Designing a minibinder against the molybdopterin synthase sulfur carrier subunit

The binder covered a largely hydrophobic patch of the molybdopterin synthase sulfur carrier subunit, made of strands and neighboring loops, with charged residues at one edge and the C-terminal tail at another. All structures and outcomes described here are computational predictions, not experimental measurements.

Target sequence: MNKVIFFAQIRELIGTECIMLEASQLSVSCLIEQLSKRGDQWLLAFKESSVLCAVNQTLVDFNYIVQEGDEIAFFPPVTGG

Starting binder, 85 residues: QHPFKLQLEVLLLALEDAEREKDPEEKAEKKNFAAGFAEKIIEAAEKVGGSESLKKLVRVLKKVIKLVKKNIKKAIREVRKLIAQ

Predicted complex (target, then binder):
């Protein structure tokens, strides 16, 4: 079970600060694809923004493979991108 | 010349998000997240080690962690100063 946290305009677009889901053994890119399918605002949040991802408060590449119990956070681009 | 610039920019965003939060419980959770994120930057900087700029980064981030609960606006200013260097 994984906690996924959404910051700033990502949170504002999807209307949720966090969710719980099973993401173990998914890459971050696969997780983004699954989250994008939840609805139009989810697709907009991840497609219109170049998101950044942190796992357990450390920035990771989209190739990172989620482990059981990992806390995942998504941020919008920080330099106005 | 800006070690850990991306991580510092993400830290700044997390601090600003916490500062804007009005619900006390959510605000405290966001402050804790930001403090933890700063601790991870410190840990990474200490593993690289050695330089005076990294030692300054660590000193300032330790100050930021203390400020998050006392004066988050000052914590934000300190992180902005680090990014600007």
């Amino acid at each position: 079970m994984n906690k996924v946290i959404f910051f700033a305009q990502i949170r504002e677009l999807i209307g949720t600060e966090c969710i719980m889901l099973e993401a173990s053994q998914l890459s971050v890119s696969c997780l983004i694809e699954q989250l994008s399918k939840r609805g139009d605002q989810w697709l907009l949040a991840f497609k219109e923004s170049s998101v950044l991802c942190a796992v357990n408060q450390t920035l990771v590449d989209f190739n990172y493979i989620v482990q059981e119990g990992d806390e995942i956070a998504f941020f919008p681009p920080v330099t106005g991108g | 010349q800006h070690p850990f610039k991306l991580q510092l920019e993400v830290l700044l965003l997390a601090l600003e998000d916490a500062e804007r939060e009005k619900d006390p419980e959510e605000k405290a959770e966001k402050k804790n997240f930001a403090a933890g994120f700063a601790e991870k930057i410190i840990e990474a900087a200490e593993k690289v080690g050695g330089s005076e700029s990294l030692k300054k980064l660590v000193r300032v981030l330790k100050k930021v962690i203390k400020l998050v609960k006392k004066n988050i606006k000052k914590a934000i200013r300190e992180v902005r100063k680090l990014i600007a260097q």

Binder helix 1 ran past target L59, F75, F7 and V78, while helix 2 lay over target I5, F7, A73, F75 and Q57. Each candidate carried mutations of the incumbent, the best binder so far, and was compared with it.

Candidate 1. D17→I ranked worse. In helix 1, the aspartate had touched target F7 and formed a salt bridge with target R11. Isoleucine kept F7 and added target A8, but could not pair with the arginine. The extra nonpolar contact apparently did not repay the lost charge pair.

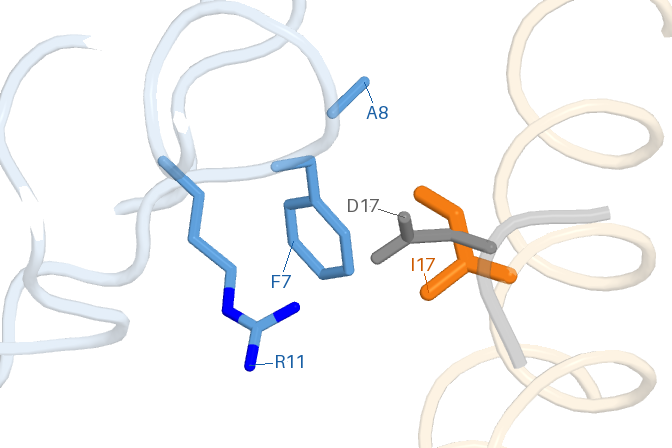
D17→I beside target F7, A8 and R11, with the old side chain gray, the new one orange and target residues blue. In every panel, a dashed line is a polar contact in that particular model; the discussion ignores those that don't recur across predictions.

Candidate 2. With L13→N, computed binding went down sharply. The leucine in helix 1 had nestled against target F7, A8 and P76, whereas asparagine only grazed target A8, F75, P76 and V78. A polar amide probably paid to shed its water here and found little in return.

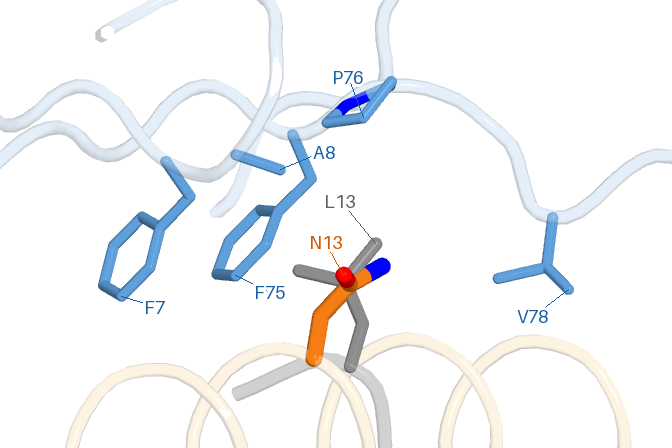
L13→N with target F7, A8, F75, P76 and V78.

Candidate 3. F37→Y was strongly disfavored by the calculation. This helix 2 phenylalanine had rested on target Q57 and L59. Tyrosine kept only Q57, and binder F33 also lost target A73. The added hydroxyl may have forced the ring off its hydrophobic seat.

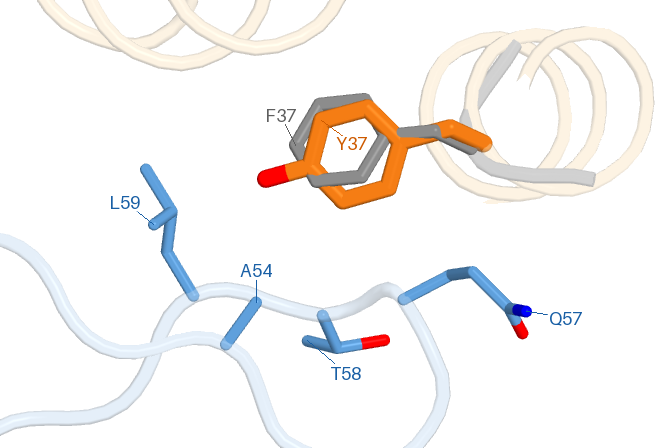
F37→Y with target A54, Q57, T58 and L59.

Candidate 4. The pair V10→E/D17→S ranked far lower. The valine in helix 1 had contacted target L59 and F75, and the aspartate had paired with target R11. The mutant could not be placed reliably on the target, so its contacts were unknown. Burying a charge and removing a salt bridge were both plausible causes.

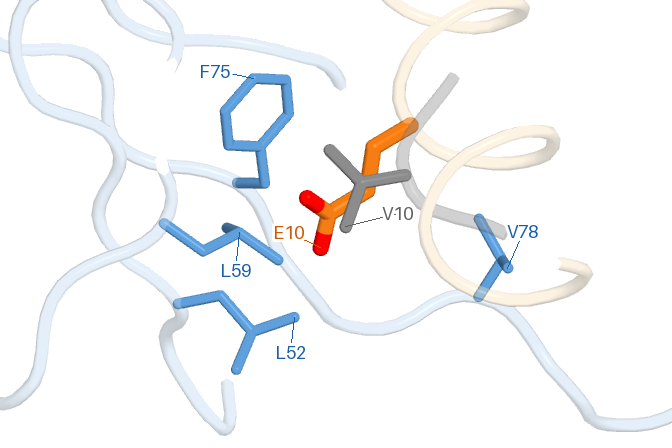
V10→E with target L52, L59, F75 and V78.

Candidate 5. Q7→D/E52→V ranked worse. The helix 1 glutamine had leaned on target L59, which the shorter aspartate hardly reached. Binder position 52, in helix 3, had no lasting target contact before or after. Lost packing was a possible explanation, but neither mutation was tried alone.

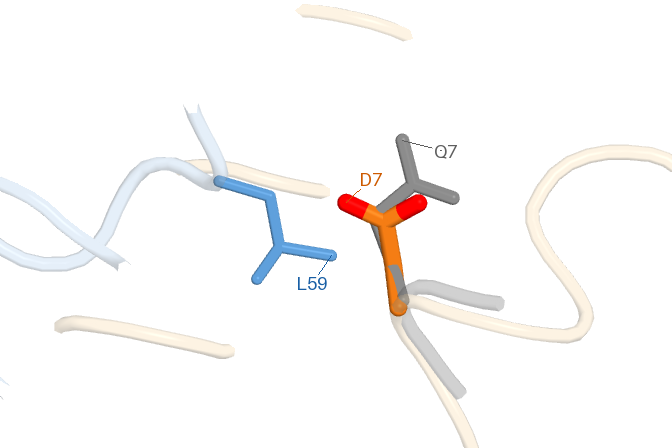
Q7→D next to target L59.

Candidate 6. E9→L ranked better and became the incumbent. Glutamate at this helix 1 position had touched only target V78, while leucine lay along V78, T79 and G80 in the target's tail. Leucine can cover such a stretch without the cost of burying a charge, though the contacts alone did not establish that as the cause.

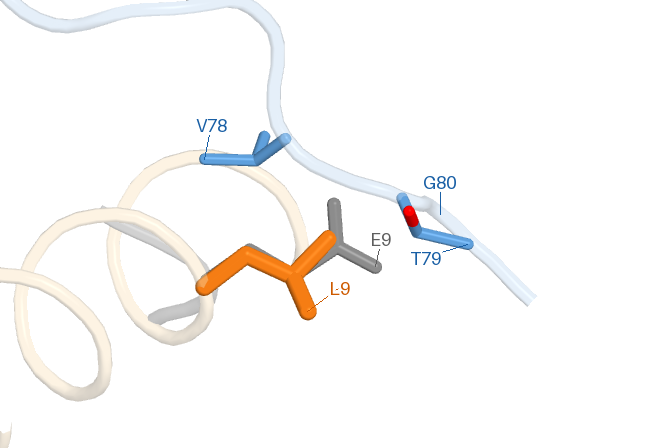
E9→L with target V78, T79 and G80.

Candidate 7. Computed binding fell steeply with E26→I/K40→I, both in helix 2. Binder E26 had sat against the like-charged target E17, which isoleucine scarcely touched. At position 40, isoleucine met target Q57 just as lysine had. These small contact changes did not explain so large a drop.

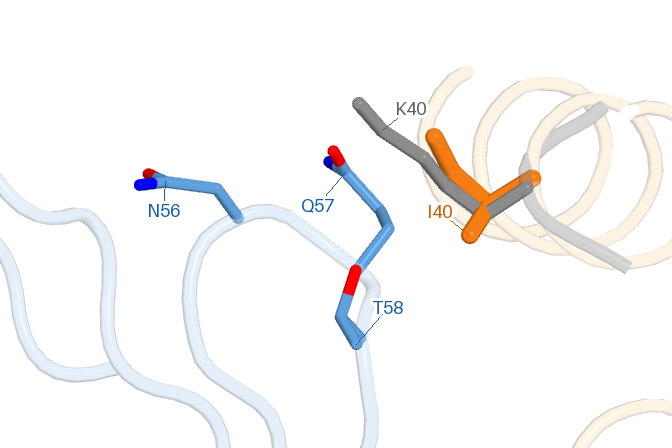
K40→I with target N56, Q57 and T58.

Candidate 8. V10→T left the ranking essentially unchanged. In the incumbent, the valine touched target L59, F75 and V78. Threonine kept only F75, while binder L6 picked up target L52. Threonine's similar size and branched shape may have made it tolerable, but it was not carried forward.

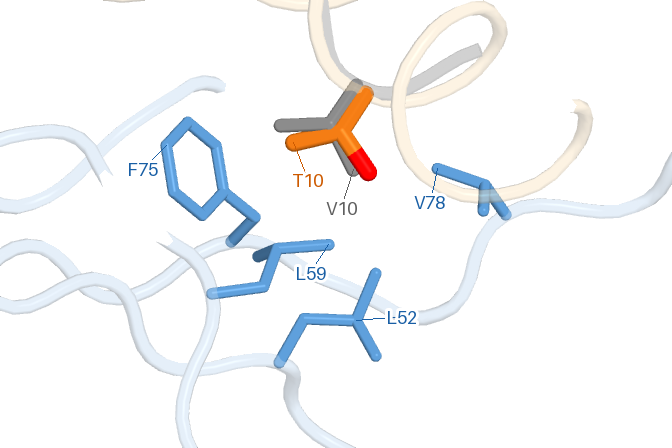
V10→T with target L52, L59, F75 and V78.

Candidate 9. The calculation favored K30→F/F33→Y, and both helix 2 mutations joined E9→L in the incumbent. The lysine had formed a salt bridge with target E17 but also sat near the positive target R11. Phenylalanine lay against both, presumably trading mixed electrostatics for packing. Tyrosine at position 33 kept target I5, F7, Q57, A73 and F75 and added E71, a plausible partner for its hydroxyl. The gain could not be assigned to either mutation alone.

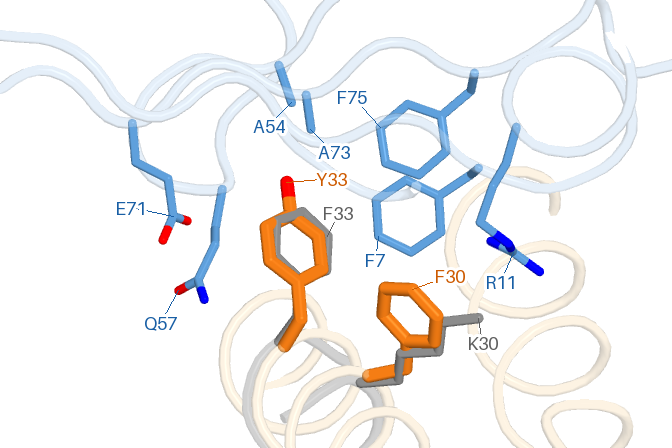
K30→F/F33→Y with target F7, R11, Q57, E71, A73 and F75.

Candidate 10. E26→T ranked level with the incumbent, which stayed in place. Threonine still touched target E17, now without the like charge, and binder E21 gained a salt bridge with target R11. Both changes looked helpful, so these particular charge interactions seemed to count for little.

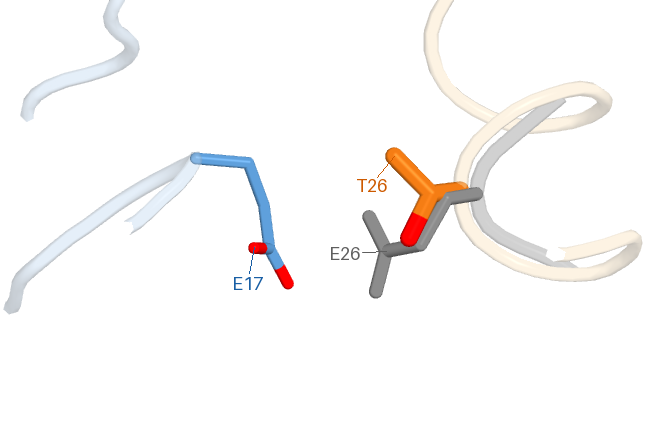
E26→T beside target E17.

Candidate 11. Q7→P/G36→R made no appreciable difference to the ranking and was not kept. Proline, near the start of helix 1, retained the contact with target L59. In helix 2, the glycine had only brushed target Q57, whereas arginine lay against it and formed a salt bridge with target E71. Binder Y33 lost its own contact with E71, so one interaction may have offset the other.

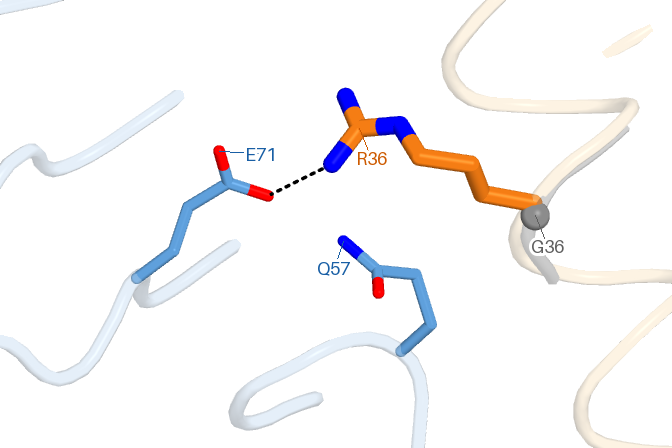
G36→R with target Q57 and E71.

Candidate 12. F37→Y, now in the incumbent carrying L9, F30 and Y33, ranked lower. As in candidate 3, the ring held on to target Q57 and lost L59. The same loss in two backgrounds suggested that this site suited a wholly nonpolar ring.

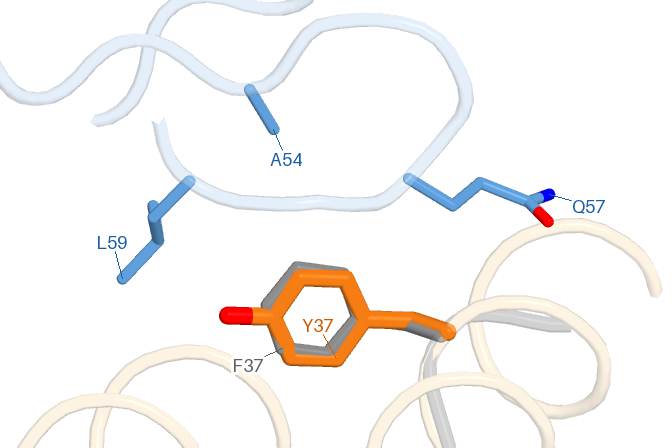
F37→Y with target A54, Q57 and L59.

Candidate 13. Y33→H ranked much worse. Of the tyrosine's partners, histidine retained target I5 and F7 but lost Q57, E71, A73 and F75. Binder F37 gained target F75, while binder L9, V10 and D17 lost target T79, V78 and A8, respectively. The smaller, more polar ring probably underfilled the center of the patch and let the helices shift.

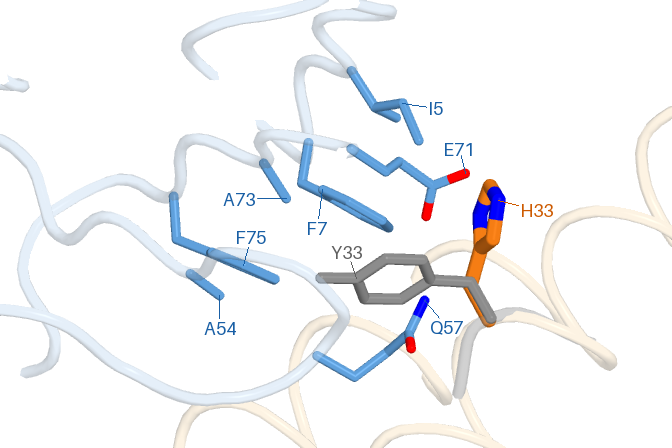
Y33→H with target I5, F7, Q57, E71, A73 and F75.

Candidate 14. With P3→M, computed binding stayed about the same, and the incumbent was retained. Neither residue made a persistent target contact from this loop near the binder's N terminus, so there was little for the interface to gain or lose.

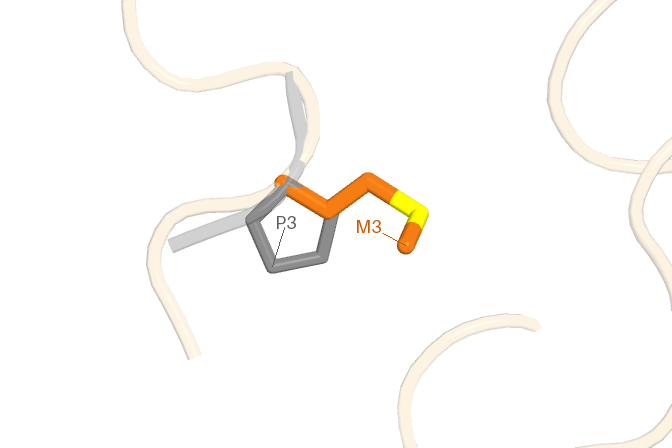
P3→M, with no target residue close enough to be drawn.

Candidate 15. D17→R/E26→Q was disfavored by the calculation. The incumbent's aspartate touched target F7 and A8, hydrogen-bonded to the A8 backbone and paired with target R11. Arginine kept F7 and formed a salt bridge with target E17, but brought its positive charge close to R11. Glutamine at position 26 made no stable contact. Elsewhere, binder L6 and L13 gained target L52 and F75, while binder L9, V10 and L13 lost target T79, V78 and A8. Given candidates 1 and 10, losing the aspartate was the likelier cause.

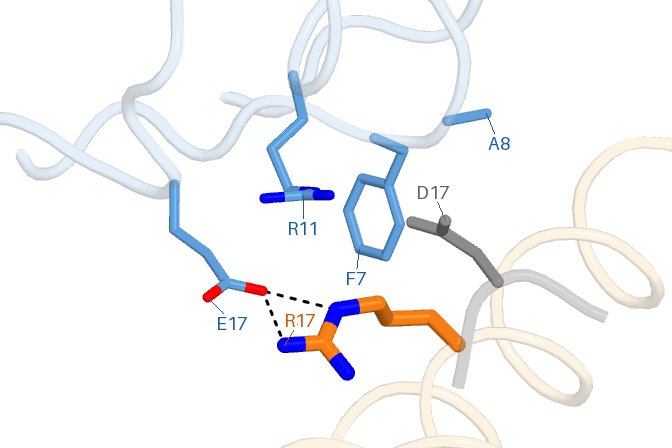
D17→R with target F7, A8, R11 and E17.

Candidate 16. G36→R on its own ranked about even with the incumbent and was set aside. The arginine again reached target Q57 and formed the salt bridge with target E71 that glycine could not. A flexible side chain at the rim may lose as much in freedom and hydration as it gains from pairing.

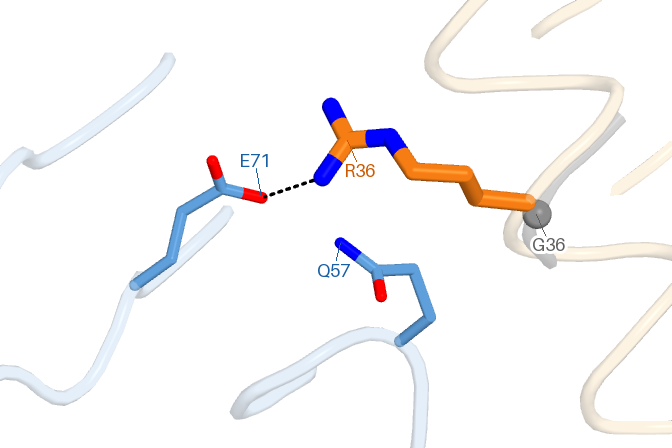
G36→R with target Q57 and E71.

Candidate 17. L9→D barely moved computed binding, so leucine stayed. Aspartate touched target V78 but gave up T79 and G80. This tempered the reading of candidate 6: neither the extra tail contacts nor a nonpolar side chain appeared essential. The contacts did not explain why aspartate matched leucine when glutamate, in the earlier background, had not.

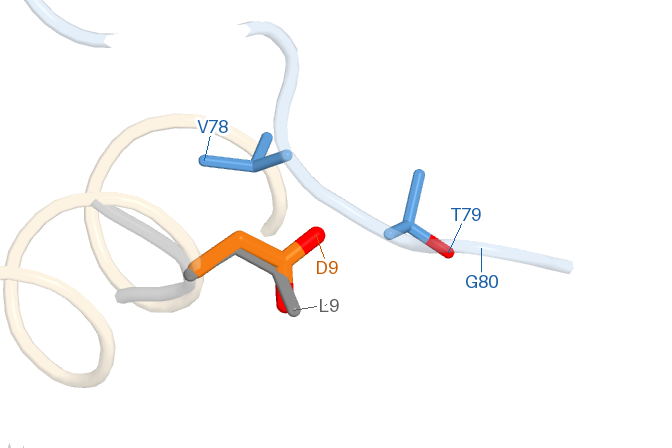
L9→D with target V78, T79 and G80.

Candidate 18. L13→F ranked far below the incumbent. Phenylalanine kept target P76 but left F7 and A8 for F75 and V78. Binder L9 lost target T79 and G80, and binder V10 lost target V78, although binder E21 gained a salt bridge with target R11. Together with the asparagine result, this suggested a site that required leucine's shape as well as its nonpolar character.

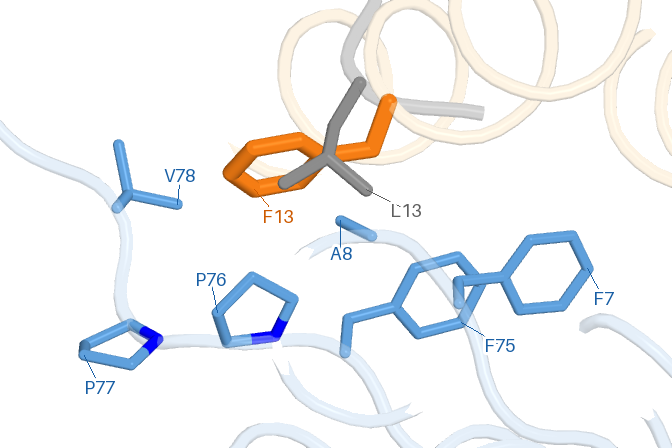
L13→F with target F7, A8, F75, P76 and V78.

The best design overall was candidate 9, carrying E9→L/K30→F/F33→Y. It ranked better than the starting binder, and its interface was predicted with confidence.

Final binder: QHPFKLQLLVLLLALEDAEREKDPEEKAEFKNYAAGFAEKIIEAAEKVGGSESLKKLVRVLKKVIKLVKKNIKKAIREVRKLIAQ

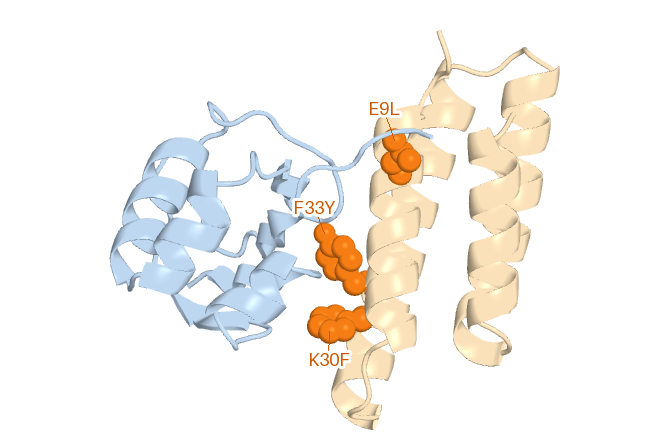
The final complex, with the target pale blue, the binder pale orange and the side chains that differ from the start as orange spheres.

The predictions favored a closely fitted hydrophobic center: leucine at binder position 13 against target F7, A8 and P76, a large aromatic ring at 33 across target I5, F7, A73 and F75, and phenylalanine at 37 on target Q57 and L59. A small branched residue, valine or threonine, suited position 10. At the charged edge, they favored aspartate at 17 facing target R11, with phenylalanine at 30 supported only in combination with Y33. Leucine or aspartate served at position 9 beside the target's tail.

The calculation disfavored a polar amide or a bulky ring at binder position 13, histidine at 33, tyrosine at 37 and replacements of the aspartate at 17. Glutamate at 10, aspartate at 7 and isoleucine at 26 or 40 appeared only in lower-ranked pairs and remained suspect. Removing the like charge at 26 or adding a salt bridge from 36 brought no predicted gain, so preserving the fit of the center came first.